Mutating an antibody Fv against a GspB C-terminal domain protein

The target was the type II secretion system protein GspB C-terminal domain-containing protein from Sphaerotilaceae, with this sequence: MPRLAELPDSTRRDLPKLAISGSVYSDDPASRFVMINGEVMREGARLGPELVLEHIGPRELVLRFRGQRYRQPI

The starting Fv, numbered sequentially along each chain, was: VH: EVQLVESGGGLVQPGGSLRLSCAASGFTILDKRIHWVRQAPGKGLEWVASILPLVGDTSYADSVKGRFTISADTSKNTAYLQMNSLRAEDTAVYYCARLLLFEYIGEKYVDYWGQGTLVTVSS VL: DIQMTQSPSSLSASVGDRVTITCRASQSVYSYLAWYQQKPGKAPKLLIYSASSLQSGVPSRFSGSRSGTDFTLTISSLQPEDFATYYCQQRQSYPFTFGQGTKVEIK

A model of the two together, with the target as the first chain:
Amino acid sequence: MPRLAELPDSTRRDLPKLAISGSVYSDDPASRFVMINGEVMREGARLGPELVLEHIGPRELVLRFRGQRYRQPI
Amino acid sequence: EVQLVESGGGLVQPGGSLRLSCAASGFTILDKRIHWVRQAPGKGLEWVASILPLVGDTSYADSVKGRFTISADTSKNTAYLQMNSLRAEDTAVYYCARLLLFEYIGEKYVDYWGQGTLVTVSS
Amino acid sequence: DIQMTQSPSSLSASVGDRVTITCRASQSVYSYLAWYQQKPGKAPKLLIYSASSLQSGVPSRFSGSRSGTDFTLTISSLQPEDFATYYCQQRQSYPFTFGQGTKVEIK
Repeated sequence: MPRLAELPDSTRRDLPKLAISGSVYSDDPASRFVMINGEVMREGARLGPELVLEHIGPRELVLRFRGQRYRQPI
Repeated sequence: EVQLVESGGGLVQPGGSLRLSCAASGFTILDKRIHWVRQAPGKGLEWVASILPLVGDTSYADSVKGRFTISADTSKNTAYLQMNSLRAEDTAVYYCARLLLFEYIGEKYVDYWGQGTLVTVSS
Repeated sequence: DIQMTQSPSSLSASVGDRVTITCRASQSVYSYLAWYQQKPGKAPKLLIYSASSLQSGVPSRFSGSRSGTDFTLTISSLQPEDFATYYCQQRQSYPFTFGQGTKVEIK
């Protein structure tokens, strides 16, 4: 699974700017959240056109953009 | 059905205090950011303050910092705006709103606004 | 704070006209920009979110676009019910500042 920086330049230009400012990890998925642009976001959030927050890990997020999964540090 | 209902507006003298309430129904405010936006008569919209109750994160417009305090009581599903040291320029209709930045799959992206409550600061 | 400079402050147009309203951000807000319509005595109504996405229930004659820090709301064929004041709002960072508004009058 590629990191954000490993995505093609054309793909990265289409991604919205996400300001990640904290997170809570738990073994219970319903208790996980990440602070993005001042909002509490949980797994399944749509963060932009064709962009879904798929997983909140302890130190990274997994996102899906146009069917491509990628990981981003918290 | 999501609703936001403001209350607590009225006439107050300069230097006075007033507390506005924003009662929410149809959603739980704990992990949702609640905003106050005001509009002086005949003027444009001005964002005033917001709170994210889950973590207690607050933000204020410079025009109200030090005079206004936003808070929430999640057991009553209600946000509050405590307005102190009121000035004539604080005269406005005050709206509370839920301004969504992101959405979840299966939910409509919508803003929710209350009807507004009038605050008049006059001698 | 991010300032939103909206123009024009007011305009008059005829039914059927194409109307454009612009907002310029003082720094990048990416696509975190909303357009509102407000009629007298009413709360603002969201028209466009994320710069160009049409809110559900809003007529397709409304559209939004972005070029850098310049944002445009377009009404392709002005209707009598479009008499209102229009505001942009950036949602990139707090405070979520508004433009000063554009009053649209129908001739």

Every structure and change in binding described here was predicted, and none was measured.

We began in heavy CDR-H3 with p.Tyr104Phe. The tyrosine had rested against target Met41, Arg42 and Ala45. The modelled interaction got weaker, so the starting design remained the current lead. Phenylalanine kept only Met41, which suggested that the hydroxyl had helped seat the ring along this partly polar stretch.

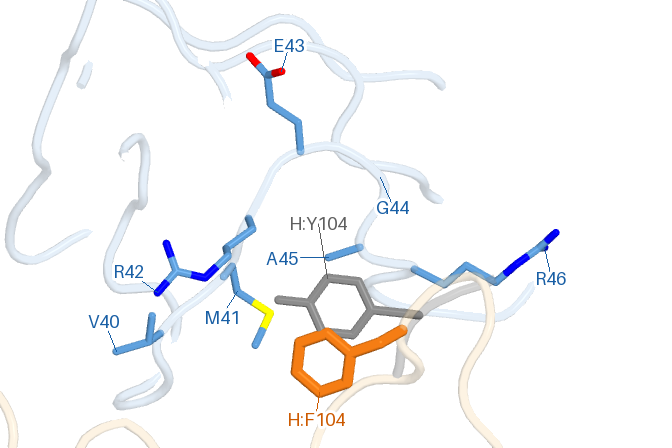
Heavy p.Tyr104Phe beside target Val40 to Arg46, with the old side chain gray, the new one orange and the target's residues blue. In every panel, a dashed line is a polar contact in that particular model; the text counts only contacts that most of the models share.

The next variant combined heavy p.Leu100Asn, p.Tyr104Gln and p.Ile105Pro. Leu100 had no steady contact, Tyr104 lay as before, and Ile105 only grazed target Gly44 and Val52. This was a predicted gain, and all three mutations entered the current lead. Gln104 hydrogen-bonded to the backbone of target Val40 while keeping Met41, Pro105 settled against target Arg42, Gly44 and Ala45, and Asn100 brushed target Glu39. An amide suits exposed backbone and proline can stiffen a loop, but the credit could not be divided.

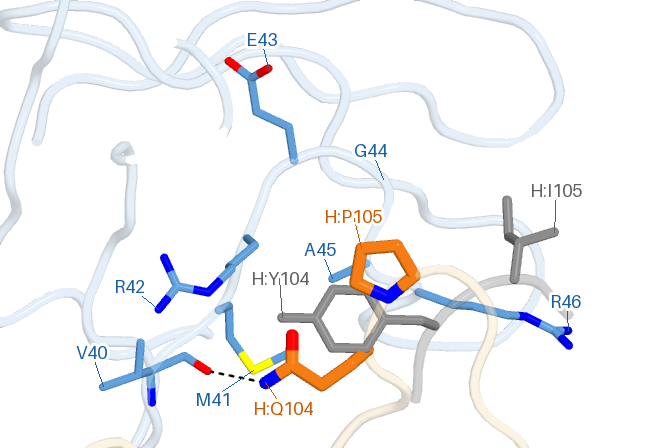
Heavy p.Tyr104Gln and p.Ile105Pro with target Val40 to Arg46.

Then came heavy p.Arg33Ser and p.Leu101Gln. Arg33, in CDR-H1, lay against target Gly38 and hydrogen-bonded to its backbone. Leu101 touched target Asn37 and Glu39, with a backbone hydrogen bond to the latter. The pair was predicted to impair binding. Ser33 kept the hydrogen bond but not the packing, and Gln101 added a bond to target Asn37, while light Tyr32 let go of target Lys17 and Asn37. Either mutation might have been responsible.

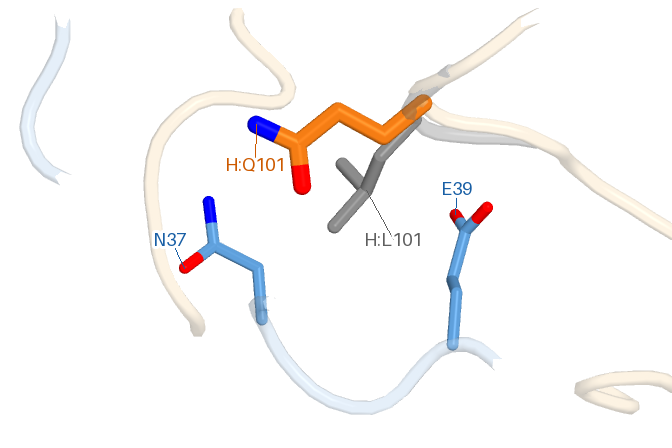
Heavy p.Leu101Gln with target Asn37 and Glu39.

We turned to heavy p.Leu99Arg, p.Leu101Ile and p.Phe102Val. Leu99 skimmed target Glu39, Leu101 met Asn37 and Glu39, and Phe102 nestled among target Leu18, Ile36, Asn37, Met41 and Leu47. The modelled interaction became much weaker. Arg99 still only skimmed, Ile101 held no steady contact, and Val102 reached just Met41. Valine was probably too small for that largely hydrophobic pocket, although the disengagement at 101 may have mattered too.

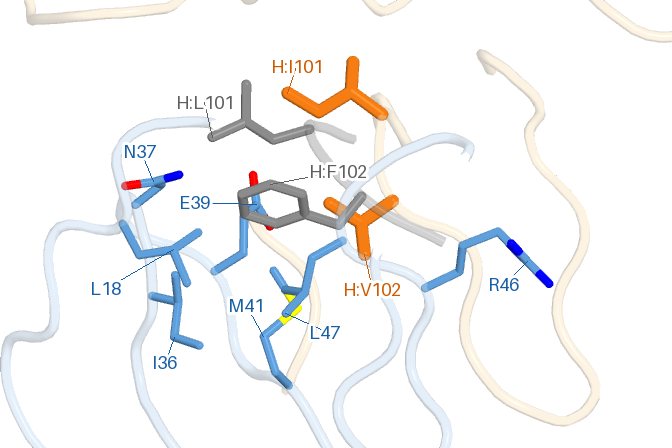
Heavy p.Phe102Val and p.Leu101Ile with target Leu18, Ile36, Asn37, Glu39, Met41, Arg46 and Leu47.

Another variant paired heavy p.Leu54Phe, where the CDR-H2 leucine touched target Phe33, with heavy p.Phe102Ile in that same pocket. A large predicted loss followed. Phe54 simply kept its predecessor's partner. Ile102 touched target Glu39, Met41 and Leu47 but missed Leu18, Ile36 and Asn37, and heavy Leu101 lost its backbone bond. Hydrophobicity alone apparently could not replace the reach of a flat ring.

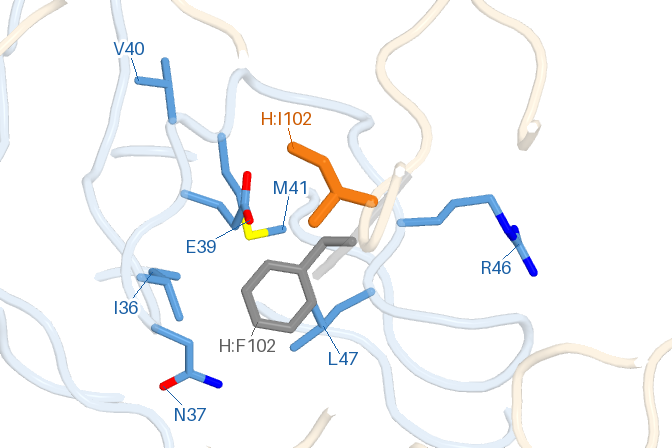
Heavy p.Phe102Ile with target Ile36, Asn37, Glu39 to Met41, Arg46 and Leu47.

Heavy p.Gln104Ile was tried alone, replacing the glutamine that bonded to the backbone of target Val40 and leaned on Met41. It was predicted to impair binding severely. Isoleucine found no steady partner, and heavy Pro105 slipped off target Arg42, although heavy Glu103 gained a salt bridge to target Arg46. Isoleucine has no side-chain hydrogen bonding to offer, and its branch close to the backbone may have fitted this loop badly.

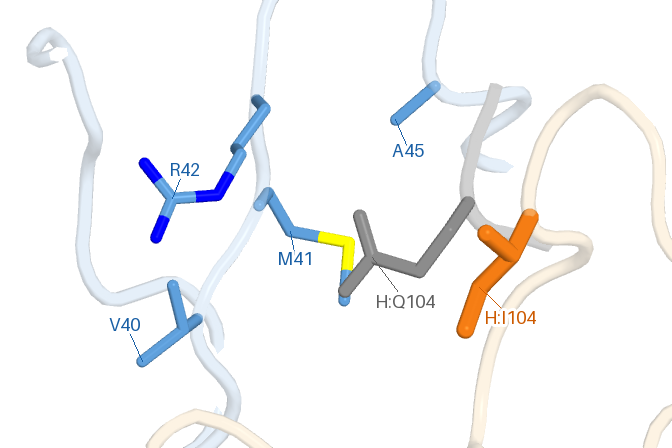
Heavy p.Gln104Ile with target Val40, Met41, Arg42 and Ala45.

Next were heavy p.Glu103Gln and light p.Phe96Trp. Glu103 lay against target Arg46, with a hydrogen bond between their backbones, while Phe96 in CDR-L3 had no lasting contact. The modelled interaction got stronger, and both mutations joined the current lead. Gln103 kept only the backbone bond, Trp96 grazed target Glu39, and light Tyr32 lost its bond to target Asn37. These contacts did not explain the gain, though a negative charge opposite Arg46 seemed dispensable.

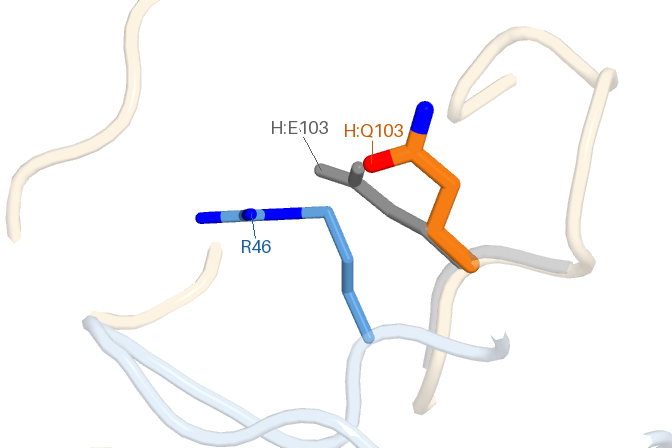
Heavy p.Glu103Gln with target Arg46.

We then looked at heavy p.Leu52Val with p.Gln104Leu. Leu52 covered target Met35 and Val40, and Gln104 now bonded to the backbones of target Val40 and Arg42 as well as touching Met41. Predicted binding was essentially unchanged, and neither mutation was kept. Val52 only brushed target Gly38 and Val40, and Leu104 retained Met41 without the hydrogen bonds. Heavy Val55 picked up target Phe33 and heavy Phe102 gained a backbone bond to target Glu39, perhaps compensating. So polarity at 104 was not indispensable, and leucine, which branches farther out, may have fitted where isoleucine had not.

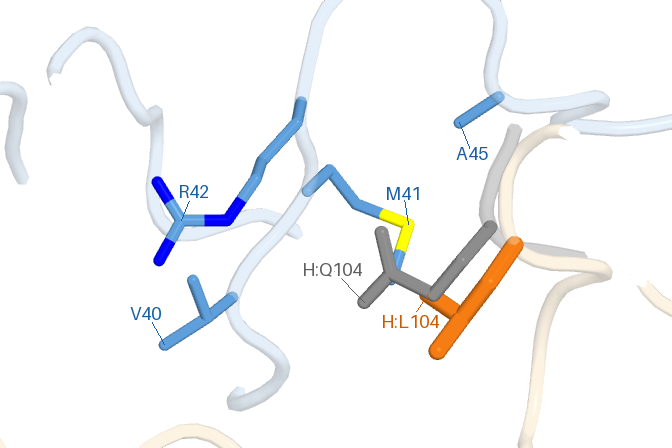
Heavy p.Gln104Leu with target Val40, Met41, Arg42 and Ala45.

Heavy p.Phe102Ile and p.Pro105Tyr were combined with light p.Tyr32Phe. Phe102 filled its pocket, Pro105 lay along target Arg42 to Ala45, and light Tyr32 bonded to the backbone of target Lys17. Here the predicted loss was large. Ile102 again missed target Leu18, Ile36 and Asn37, Tyr105 met only Gly44, and light Phe32 traded the hydrogen bond for contact with target Pro16 and Leu47. An underfilled pocket was a likely contributor, though not an isolated one.

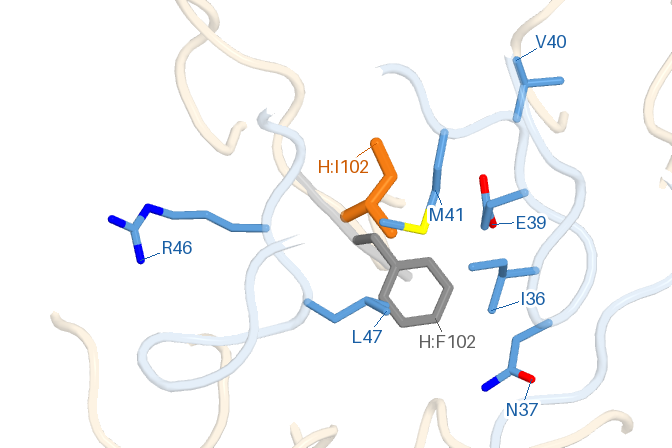
Heavy p.Phe102Ile with target Ile36, Asn37, Glu39 to Met41, Arg46 and Leu47.

The following variant carried heavy p.Arg33Tyr, heavy p.Pro105Glu and light p.Trp96His. The outgoing residues had, respectively, bonded to target Gly38, followed target Arg42 to Ala45, and grazed target Glu39. The modelled interaction weakened sharply. Tyr33 touched Gly38 without the hydrogen bond, Glu105 kept only Gly44, and light His96 had no stable contact. Heavy Gln104 also lost target Val40 and Met41, and heavy Asp31 lost its salt bridge to target Arg42. Removing proline may have unsettled the loop, among other possible causes.

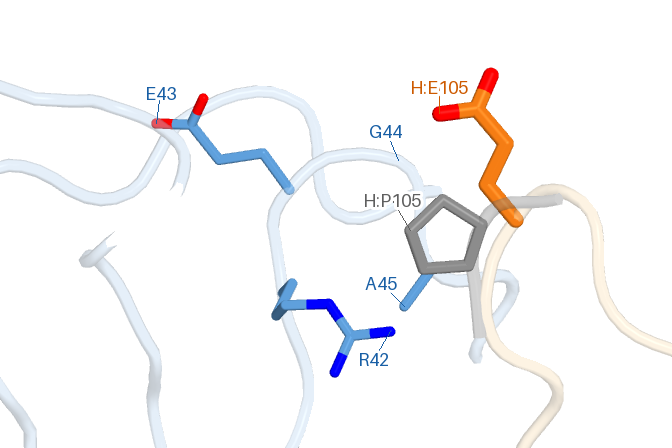
Heavy p.Pro105Glu with target Arg42 to Ala45.

Heavy p.Gln104Phe and p.Pro105Asn changed the neighbours that together spanned target Val40 to Ala45. They were predicted to impair binding. Phe104 touched only target Met41 and Asn105 only Gly44, though light Tyr32 regained its bond to target Asn37. Giving up both the backbone hydrogen bonds and proline's close fit plausibly accounted for the loss.

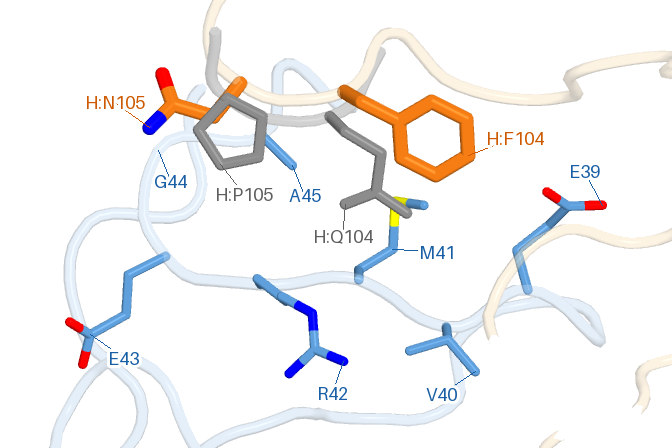
Heavy p.Pro105Asn and p.Gln104Phe with target Glu39 to Ala45.

We moved on to heavy p.Leu54Ile, heavy p.Phe102Leu and light p.Ser50Arg. Leu54 by now just grazed target Val40, Phe102 occupied the pocket, and light Ser50 in CDR-L2 touched target Pro49. The result was a large predicted loss. Ile54 changed little, while Leu102 kept target Ile36, Met41 and Leu47 and gained a backbone bond to Glu39, but lost Leu18 and Asn37. Light Arg50 made broader contact, yet brought its positive charge close to target Arg46. Repulsion and poorer pocket filling could both have contributed.

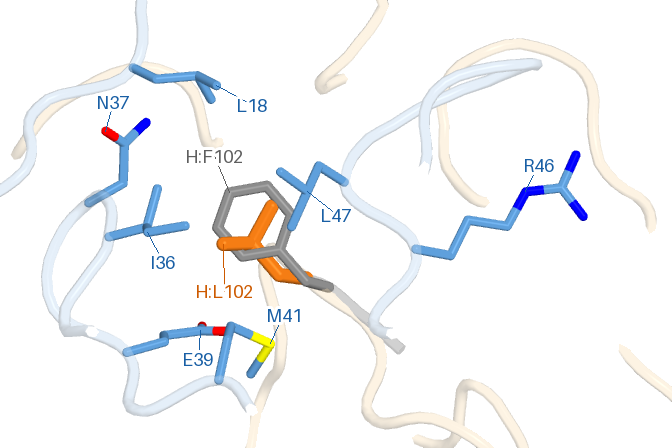
Heavy p.Phe102Leu with target Leu18, Ile36, Asn37, Glu39, Met41, Arg46 and Leu47.

Then came heavy p.Leu101Gln, p.Gln103Glu and p.Gln104Asn. Leu101 sat by target Asn37 and Glu39, Gln103 paired with the backbone of target Arg46, and Gln104 bonded to target Val40 and Arg42. The modelled interaction stayed about level, and the current lead was retained. Gln101 added a hydrogen bond to Asn37, Glu103 kept the backbone pairing without a salt bridge, and the shorter Asn104 preserved glutamine's bonds. Light Tyr30 and Tyr32 left target Lys17, so gains and losses may have cancelled.

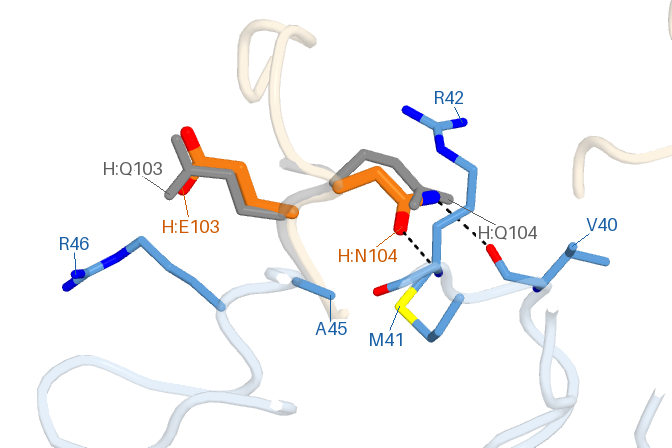
Heavy p.Gln104Asn and p.Gln103Glu with target Val40, Met41, Arg42, Ala45 and Arg46.

Heavy p.Arg33Tyr, p.Leu52Phe and p.Leu101Pro replaced residues facing target Gly38, Met35 and Val40, and Asn37 and Glu39, respectively. This combination was predicted to impair binding greatly. The variant could not be placed reliably on the target, so its contacts were unknown. The rings may have crowded the surface, and proline, lacking a backbone NH, may have disrupted the hydrogen bonding at 101.

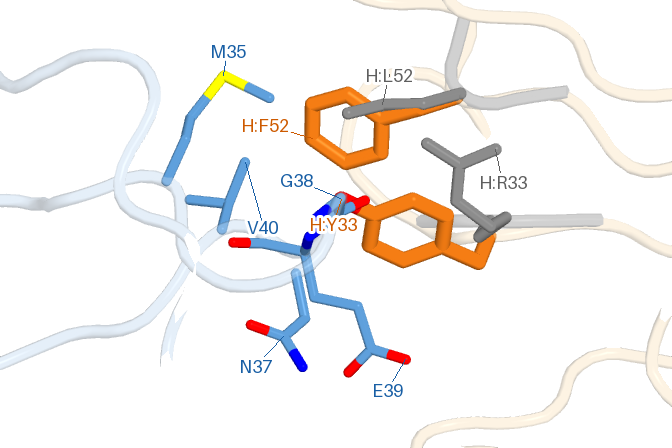
Heavy p.Arg33Tyr and p.Leu52Phe, laid onto the earlier design's pose, with target Met35 and Asn37 to Val40.

Heavy p.Leu101Gln was also tried alone, where leucine touched target Asn37 and Glu39 and bonded through its backbone to Glu39. The modelled interaction got stronger, and this became the current lead. Glutamine kept the backbone bond and added one to Asn37, while heavy Phe102 gained its own backbone bond to Glu39. Light Tyr30 left target Lys17, and light Tyr32 switched from the backbone of Lys17 to that of target Leu47. An amide probably suited this polar spot better than leucine. In hindsight, the earlier loss with p.Arg33Ser more likely came from the serine, although the background differed.

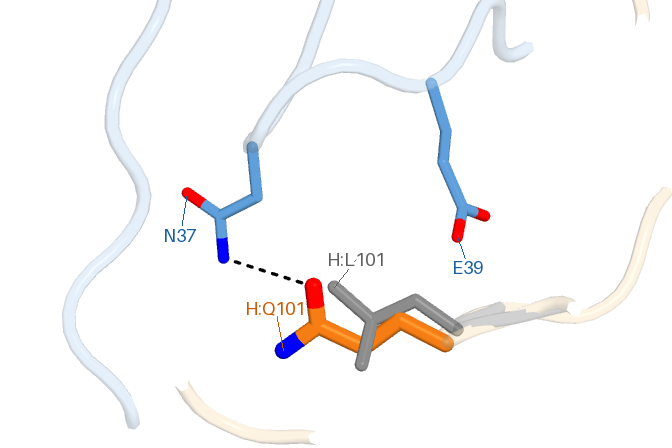
Heavy p.Leu101Gln with target Asn37 and Glu39.

We also examined heavy p.Phe102Tyr with light p.Tyr30Arg. Phe102 held the pocket, and light Tyr30 in CDR-L1 lay along target Asp14, Leu15 and Pro16, bonding to the Leu15 backbone. The modelled interaction got far weaker. Tyr102 bonded to target Asn37 but lost Leu18, and heavy Gln101 lost its own bond to Asn37. Light Arg30 bonded to the backbones of target Arg13 and Leu15 but rested only on Pro16. The hydroxyl may have been unwelcome in the pocket, though the loss of the light-chain ring could also have mattered.

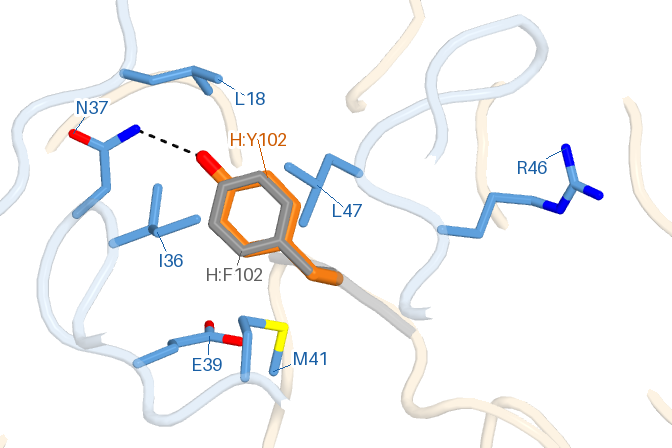
Heavy p.Phe102Tyr with target Leu18, Ile36, Asn37, Glu39, Met41, Arg46 and Leu47.

The best design overall therefore carried heavy p.Leu100Asn, p.Leu101Gln, p.Glu103Gln, p.Tyr104Gln and p.Ile105Pro, with light p.Phe96Trp. It showed a large predicted gain over the start and a confidently modelled interface.

Its sequence was: VH: EVQLVESGGGLVQPGGSLRLSCAASGFTILDKRIHWVRQAPGKGLEWVASILPLVGDTSYADSVKGRFTISADTSKNTAYLQMNSLRAEDTAVYYCARLNQFQQPGEKYVDYWGQGTLVTVSS VL: DIQMTQSPSSLSASVGDRVTITCRASQSVYSYLAWYQQKPGKAPKLLIYSASSLQSGVPSRFSGSRSGTDFTLTISSLQPEDFATYYCQQRQSYPWTFGQGTKVEIK

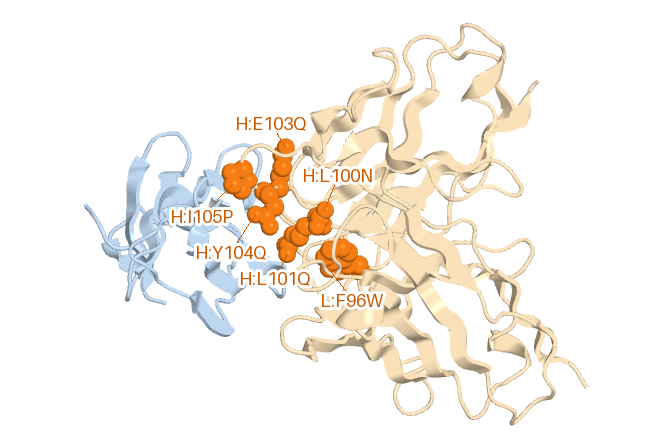
The whole final complex, with the target pale blue, the binder pale orange and side chains that differ from the start as orange spheres.

So what did this target want? The predictions favored an interface carried by heavy 101 to 105, centred on Phe102 in the pocket of target Leu18, Ile36, Met41 and Leu47. Around it they favored glutamine at 101 for target Asn37, backbone pairing from 103 to target Arg46 with no need for a charge, and proline at 105 against target Arg42 to Ala45. At 104 they favored an amide reaching the target's backbone, although leucine was tolerated in one combination. Heavy Arg33 at target Gly38 and light Tyr30 and Tyr32 near target Pro16 supported the edges.

The clearest thing to avoid was isoleucine at heavy 104, and phenylalanine there also fared poorly. Every variant that replaced heavy Phe102, Pro105 or Arg33, or put a positive charge from light 50 beside target Arg46, was a predicted loss, though each carried other mutations too. Overall, the predictions favored a well-filled hydrophobic pocket flanked by neutral hydrogen-bonding side chains.